Biochemist: The target is a putative bacterial pterin-4-alpha-carbinolamine dehydratase: MNRLSPDEITLHMEQIHGWTRQGEALCKTYKLSGFPAAIAFVTQIGFLAEAAGHHPDIDIRYNKVTLTLTTHDAGGLTMKDFALAAAADEAMG

The starting nanobody is: QVQLQESGGGLVQAGGSLRLSCAASGRTFSIKAMGWFRQAPGKEREFVAAISLRSGRTNYADSVKGRFTISRDNAKNTVYLQMNSLKPEDTAVYYCAASDGYLLVPEELYWGQGTQVTVSS

The predicted pose of the binder on its target:
């Protein structure tokens, strides 16, 4: 598991949209059209995460879904975090 | 294997515009994203712009936002970089890149040969 350098993090942050770095994690809140849409999005994220073998923390507040990504075994951010963040952005289209 | 062919580089005065093209050929069915990196003399290769071939979502380096626009023509397997309001700082070799994923990771990319862009003051 390869923890990313600051320069690598800068590069990959430019390739995702609306994500913020909070400590050793990436965080983004998506606002959906309603609760059913939020649940559908979370379900899609669940399949993406399982296929990647890497899972976000997921918080659902009505129509808002917050994803938090970090790699605990590495003690920080890895490519798995950024790849899943990019996949989540792509799922929202 | 994927081959990338850049074109459109050249010499232009500050404030001018250039449009770069990159045509992909070969085994392109797995390519999910394409984009551009650049390398100025004595500097590391840096990200410029990316586009998802599926959704058309775009991402830009902060240094080029508002001046550069990436676009695609899926029928031609080609992406374009429209570079406006060019500055001497934009002088670099511009490399087309293609990825099997939606994140452009330099170590995992197919690379073009590069095209020189020189912006004179």
């Amino acid at each position: 598991m390869n923890r990313l350098s600051p320069d690598e993090i800068t590069l990959h942050m430019e390739q995702i949209h609306g994500w913020t770095r909070q400590g050793e994690a990436l965080c983004k809140t998506y606002k959906l059209s309603g609760f059913p849409a939020a649940i559908a999005f979370v379900t899609q994220i669940g399949f993406l995460a399982e296929a990647a073998g890497h899972h976000p923390d997921i918080d659902i507040r009505y129509n808002k879904v917050t994803l938090t990504l970090t790699t605990h075994d590495a003690g920080g951010l890895t490519m798995k975090d950024f790849a899943l963040a990019a996949a989540a952005d792509e799922a929202m289209g | 294997q994927v081959q990338l062919q850049e074109s459109g580089g050249g010499l232009v005065q500050a404030g001018g515009s250039l449009r770069l093209s990159c045509a992909a050929s070969g085994r392109t069915f797995s390519i999910k994203a394409m984009g551009w990196f650049r390398q100025a003399p004595g500097k590391e290769r840096e990200f410029v712009a990316a586009i998802s071939l599926r959704s058309g979502r775009t991402n830009y380096a902060d240094s080029v936002k508002g001046r550069f626009t990436i676009s695609r023509d899926n029928a031609k397997n080609t992406v374009y970089l429209q570079m406006n309001s060019l500055k001497p700082e934009d002088t670099a070799v511009y490399y087309c890149a293609a990825s099997d994923g939606y994140l452009l990771v330099p170590e995992e990319l197919y690379w073009g040969q590069g095209t020189q862009v020189t912006v004179s003051s």

Structural biologist: All the structures and binding changes here are computed rather than measured.

Biochemist: Numbering sequentially along each chain, the first nanobody mutant changes arginine 54 to tyrosine, serine 55 to asparagine and leucine 103 to threonine. Would you agree it binds better?

Structural biologist: No, predicted binding is far worse. Originally, Ser55 in CDR2 hydrogen-bonds to target Glu90, which Arg54 only grazes, while Leu103 in CDR3 rests against target His12, Gln15, Met79, Phe82 and Ala86. The mutant cannot be placed reliably, so the starting design remains our template.

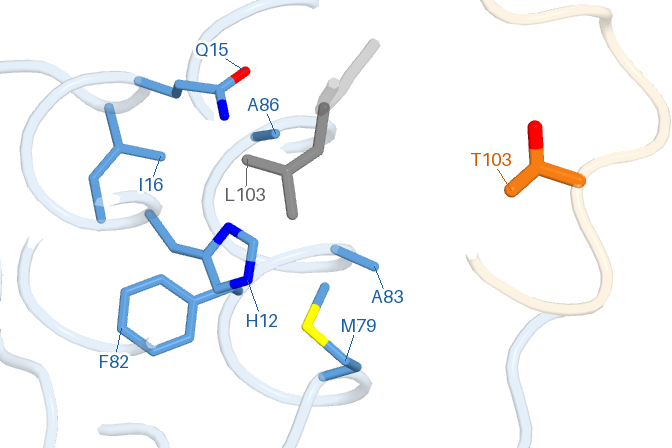
Leucine 103 to threonine, overlaid on the template's pose, with the old side chain gray, the new orange, and target residues including Phe82 blue. Each close-up shows one of several predicted models, with close polar atoms joined by dashes; a bond that most other predictions lack is treated as absent in the text.

Biochemist: Does changing serine 99 to alanine, tyrosine 102 to phenylalanine and leucine 109 to alanine tighten the grip?

Structural biologist: By prediction, yes, and this becomes the template. Of these CDR3 positions, only 102 steadily touches the target, lying against Glu90 with or without its hydroxyl. Framework Phe37 gains contact with target Leu11, and binder Asp62 loses both a backbone hydrogen bond and a like-charge encounter with target Glu14. No single edit can take the credit.

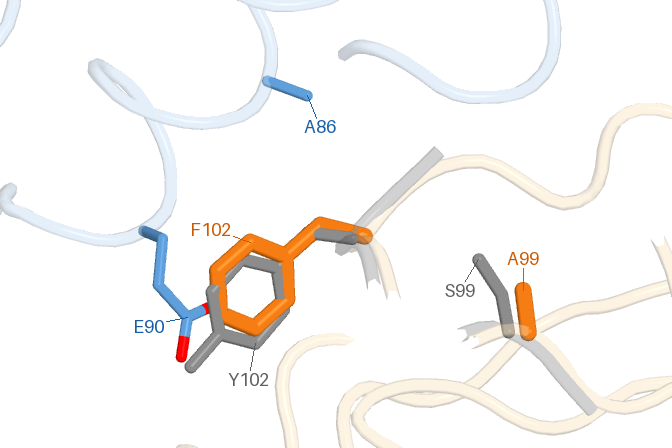
Tyrosine 102 to phenylalanine and serine 99 to alanine, with target Ala86 and Glu90.

Biochemist: Should I expect serine 52 to tyrosine, leucine 104 to histidine and proline 106 to phenylalanine to change binding?

Structural biologist: Expect a large change for the worse. In the template, Ser52 hydrogen-bonds to target Glu90, Leu104's backbone bonds to target Gln15, and Pro106 touches target Leu11. Bulky rings may crowd these sites, but no dependable pose emerges to show it.

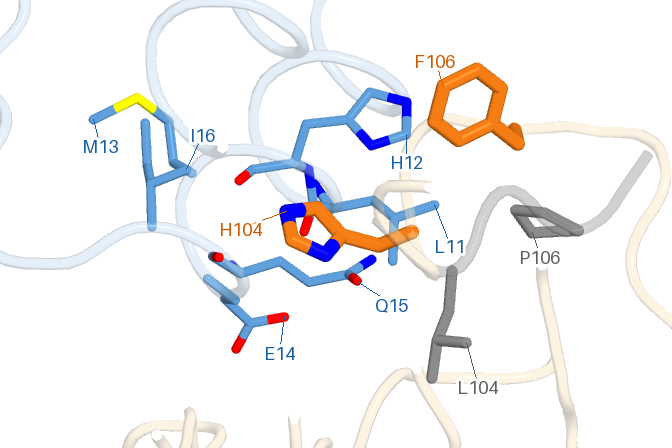
Leucine 104 to histidine and proline 106 to phenylalanine, overlaid on the template's pose near target Leu11 and Gln15.

Biochemist: Predict how arginine 54 to histidine, leucine 104 to asparagine and valine 105 to glutamine affect complex formation.

Structural biologist: It is predicted to be strongly disfavoured. The template's Arg54, Leu104 and Val105 meet target Glu90, Gln15 and His12, respectively. Making two hydrophobic CDR3 residues polar may weaken packing, though the mutant's placement is uncertain.

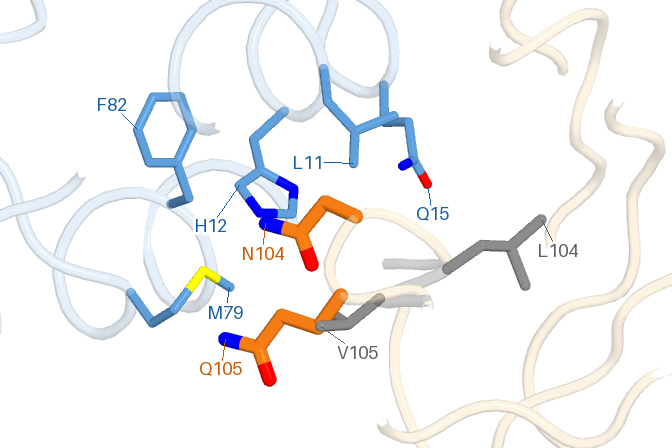
Leucine 104 to asparagine and valine 105 to glutamine, overlaid on the template's pose near target His12 and Gln15.

Biochemist: Is binding preserved with leucine 103 to glutamine?

Structural biologist: Yes, essentially, in the prediction. Glutamine keeps leucine's contacts with target Gln15, Phe82 and Ala86 and hydrogen-bonds to His12's side chain and backbone. Binder Ser55 loses its backbone bond to target Glu90, perhaps offsetting that gain. The template stays.

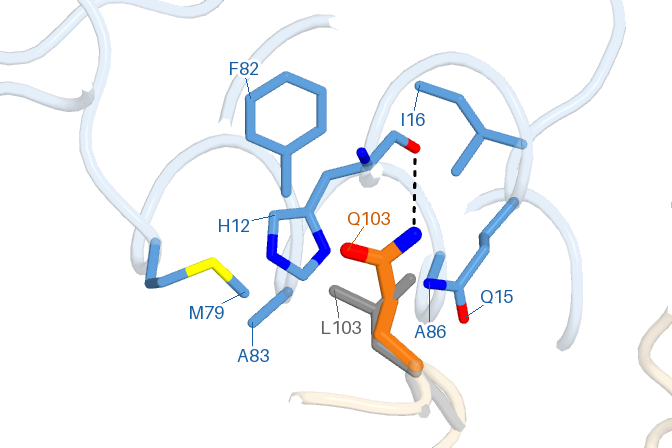
Leucine 103 to glutamine, with target His12, Gln15, Phe82 and Ala86.

Biochemist: Suppose I claim that serine 52 to asparagine, serine 55 to threonine and leucine 103 to phenylalanine make a better binder.

Structural biologist: I disagree; it is predicted to bind far worse. Both template serines hydrogen-bond to target Glu90, and Leu103 sits against target Gln15, Phe82 and Ala86. Larger residues may disturb both patches, but there is no trustworthy pose.

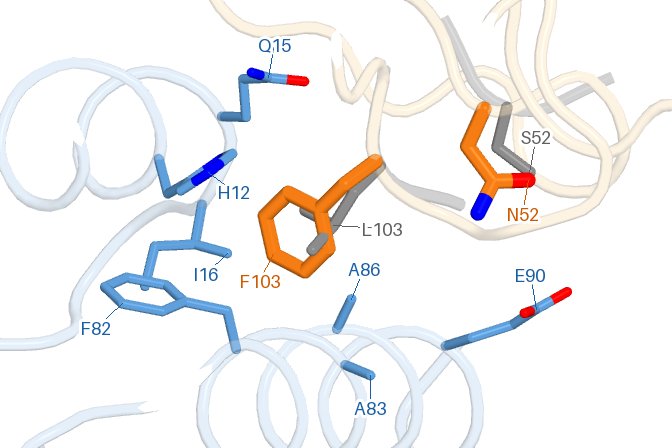
Leucine 103 to phenylalanine and serine 52 to asparagine, with target Gln15, Phe82 and Glu90.

Biochemist: Does the mutant with only serine 52 to tyrosine hold on more tightly?

Structural biologist: Seemingly not; its modelled grip loosens greatly. Tyrosine trades the hydrogen bond to target Glu90 for one to Gln15's backbone. Binder Ser55 and Phe102 gain packing, which apparently cannot make up for that trade.

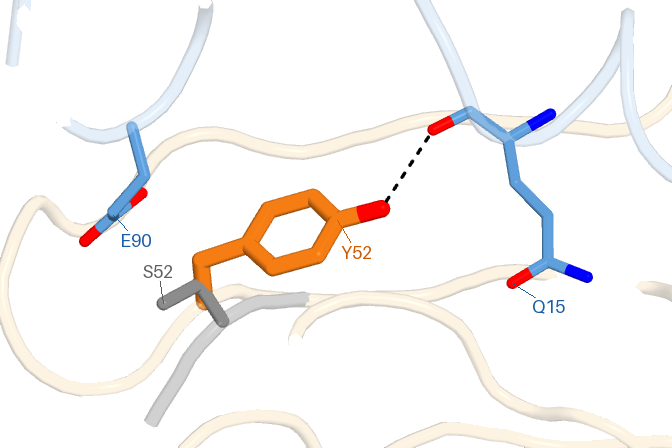
Serine 52 to tyrosine, with target Gln15 and Glu90.

Biochemist: Would leucine 104 to threonine, valine 105 to leucine and proline 106 to valine leave binding intact?

Structural biologist: No, predicted binding falls sharply. This template stretch touches target Gln15, His12 and Leu11, and the mutant finds no convincing placement. Losing proline's rigidity might contribute.

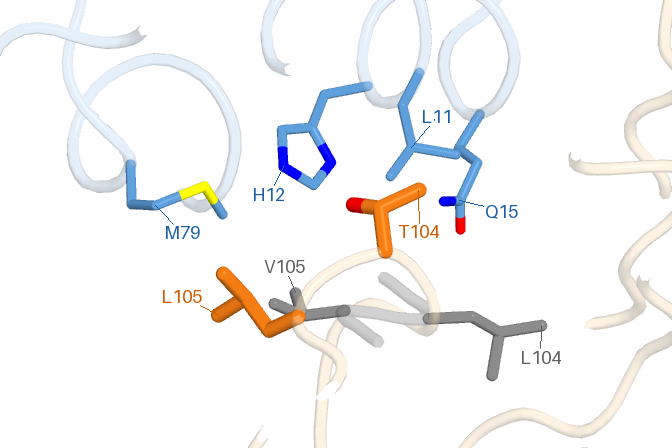
Leucine 104 to threonine and valine 105 to leucine, overlaid on the template's pose near target Leu11, His12 and Gln15.

Biochemist: What does serine 55 to asparagine alone do to complex formation?

Structural biologist: It is predicted to be disfavoured. Asparagine, like serine, hydrogen-bonds to target Glu90, but binder Arg57 loses its bond to the backbone of target Asp89. The longer side chain may shift CDR2.

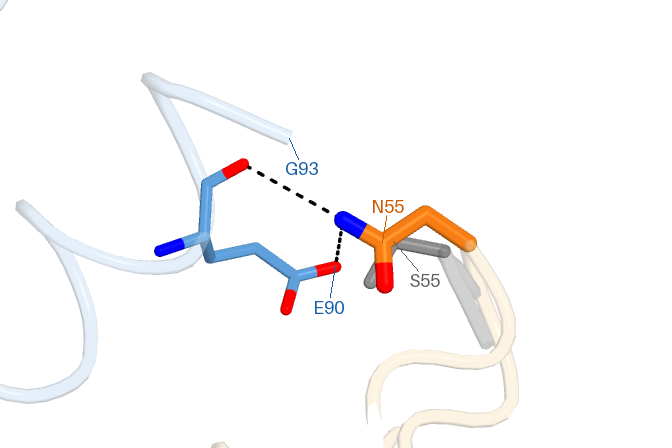
Serine 55 to asparagine, with target Glu90 and Gly93.

Biochemist: Does binding survive leucine 103 to arginine?

Structural biologist: Yes, computed binding is about equal, so the template stays. Arginine keeps the packing against target Gln15, Phe82 and Ala86, adding hydrogen bonds to His12 and Phe82's backbone. Its hydrocarbon stem probably stands in for leucine.

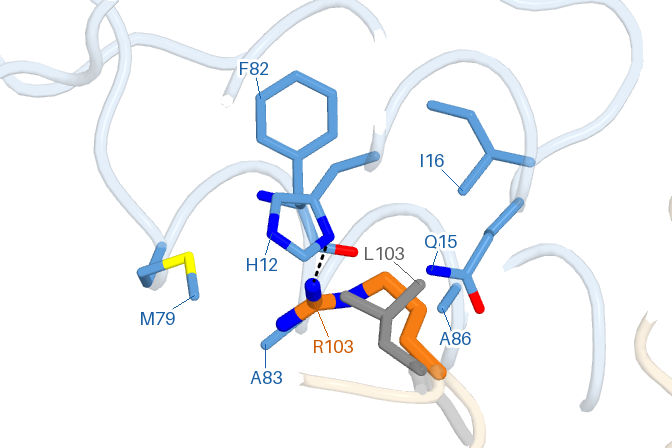
Leucine 103 to arginine, with target His12, Gln15, Phe82 and Ala86.

Biochemist: Serine 52 to arginine makes a better binder: agree or disagree?

Structural biologist: Agree, it is predicted to bind better, and it becomes the template. A salt bridge to target Glu90 replaces serine's hydrogen bond, and arginine also reaches Gln15's backbone. Binder Arg57 gains a salt bridge to Glu90 and Phe102 gains contact with target Ala86 and Ala87, although Ser55 loses its backbone bond. Tyrosine reaches Gln15 too, so pairing with Glu90 is the likelier advantage.

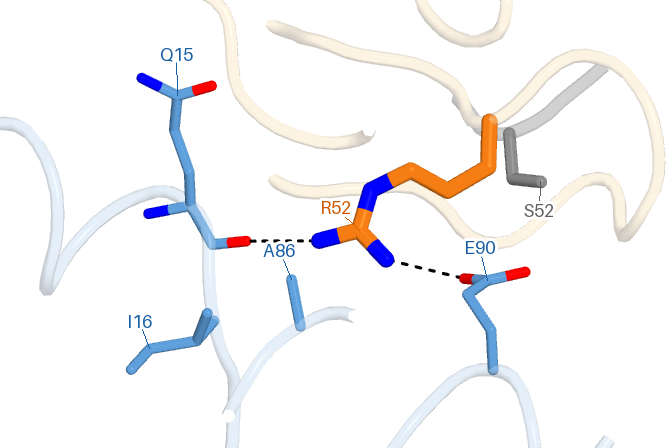
Serine 52 to arginine, with target Gln15 and Glu90.

Biochemist: Is the hold tighter with asparagine 59 to glycine, phenylalanine 102 to tryptophan and leucine 103 to valine?

Structural biologist: No, the predicted hold is much looser. Glycine gives up CDR2 packing against target Gln15, and valine touches target His12 and Gln15 but misses Phe82 and Ala86. Tryptophan keeps phenylalanine's partners, so the shortened side chains are plausible suspects.

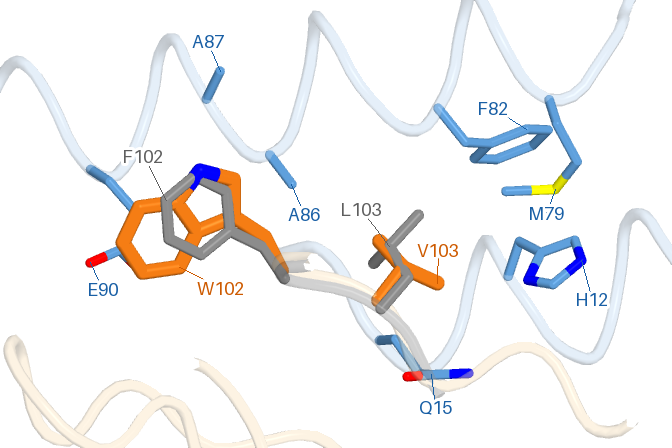
Leucine 103 to valine and phenylalanine 102 to tryptophan, with target Phe82, Ala86 and Glu90.

Biochemist: Should binding change with phenylalanine 102 to tyrosine, leucine 103 to isoleucine and alanine 109 to proline?

Structural biologist: Yes, it is expected to be far worse. Isoleucine loses target Phe82 while gaining His12 and Met79, tyrosine keeps the same partners, and position 109 still makes no lasting contact. These contacts do not readily explain so large a drop.

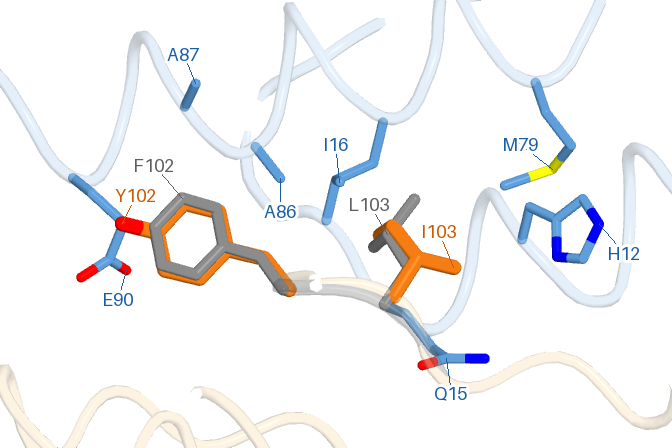
Leucine 103 to isoleucine and phenylalanine 102 to tyrosine, with target His12, Met79 and Glu90.

Biochemist: What is your prediction for alanine 50 to leucine, leucine 103 to threonine and leucine 104 to threonine?

Structural biologist: Complex formation is predicted to be heavily disfavoured. All three template residues meet target Gln15, Ala50 only marginally. Reshaping that neighbourhood may spoil the fit, but the mutant has no reliable pose.

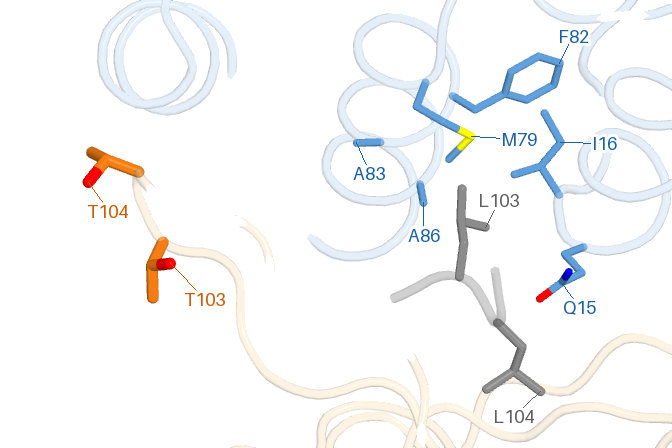
Leucines 103 and 104 to threonine, overlaid on the template's pose near target Gln15 and Phe82.

Biochemist: Is binding preserved with arginine 52 to glutamate, valine 105 to asparagine and glutamate 107 to lysine?

Structural biologist: No, modelled binding is greatly reduced. Position 52 now faces target Glu90 with a like charge instead of a salt bridge, while Asn105 keeps valine's contacts. Lys107 turns a like-charge pairing with target Glu8 into a salt bridge, apparently too little compensation.

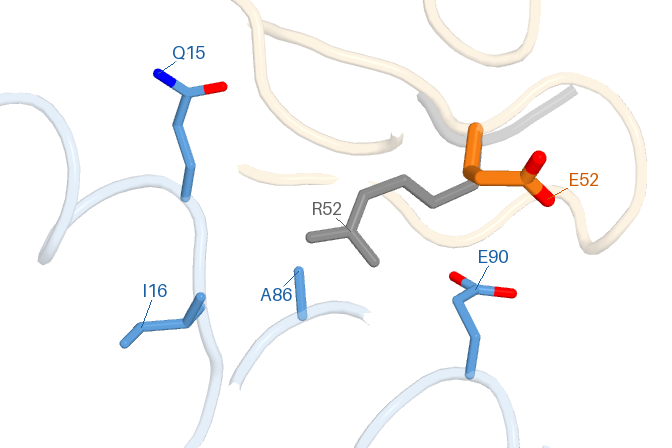
Arginine 52 to glutamate, with target Gln15 and Glu90.

Biochemist: Would you agree that asparagine 59 to alanine, aspartate 100 to glutamate and leucine 103 to glutamine improve binding?

Structural biologist: I would; predicted binding improves, and these edits are kept. Ala59 still touches target Gln15, and position 100 still lacks a steady partner. Gln103 hydrogen-bonds to target His12 and keeps Ala86, giving up Gln15 and Phe82. Glutamine alone is neutral on the earlier template, so the gain cannot be assigned to one edit.

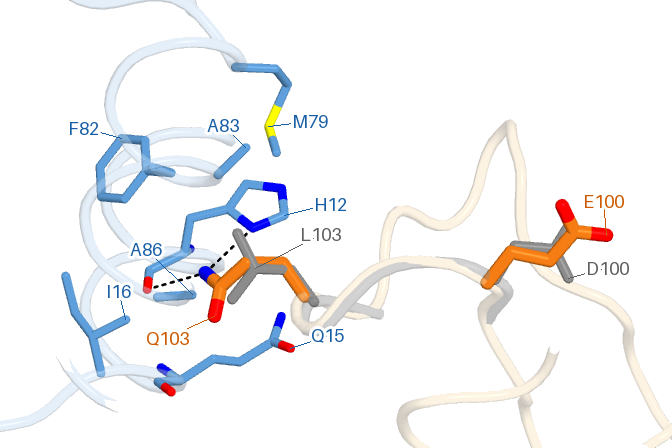
Leucine 103 to glutamine and aspartate 100 to glutamate, with target His12 and Ala86.

Biochemist: Which design is best overall?

Structural biologist: That last mutant, predicted to bind far better than the start. It carries Arg52, Ala59, Ala99, Glu100, Phe102, Gln103 and Ala109: QVQLQESGGGLVQAGGSLRLSCAASGRTFSIKAMGWFRQAPGKEREFVAAIRLRSGRTAYADSVKGRFTISRDNAKNTVYLQMNSLKPEDTAVYYCAAAEGFQLVPEEAYWGQGTQVTVSS

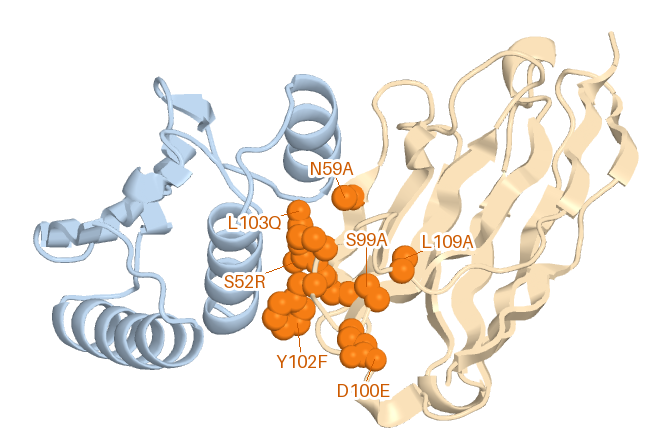
The final complex, with the target pale blue, the binder pale orange and side chains changed from the start as orange spheres.

Biochemist: What does this target want from a binder?

Structural biologist: The predictions favour surrounding target Glu90 with positive charge and hydrogen bonds from binder Arg52, Arg57 and a small Ser55, with Phe102 covering target Ala86 and Ala87. Binder position 103 accepts leucine, glutamine or arginine. Binder Phe37, Phe47 and Pro106 pack around target Leu11, while Leu104's backbone holds target Gln15.

They argue against tyrosine or a negative charge at binder position 52, and asparagine at 55. Threonine, valine, isoleucine or phenylalanine at 103 and changes across 104 to 106 also look risky, though these appear only alongside other edits.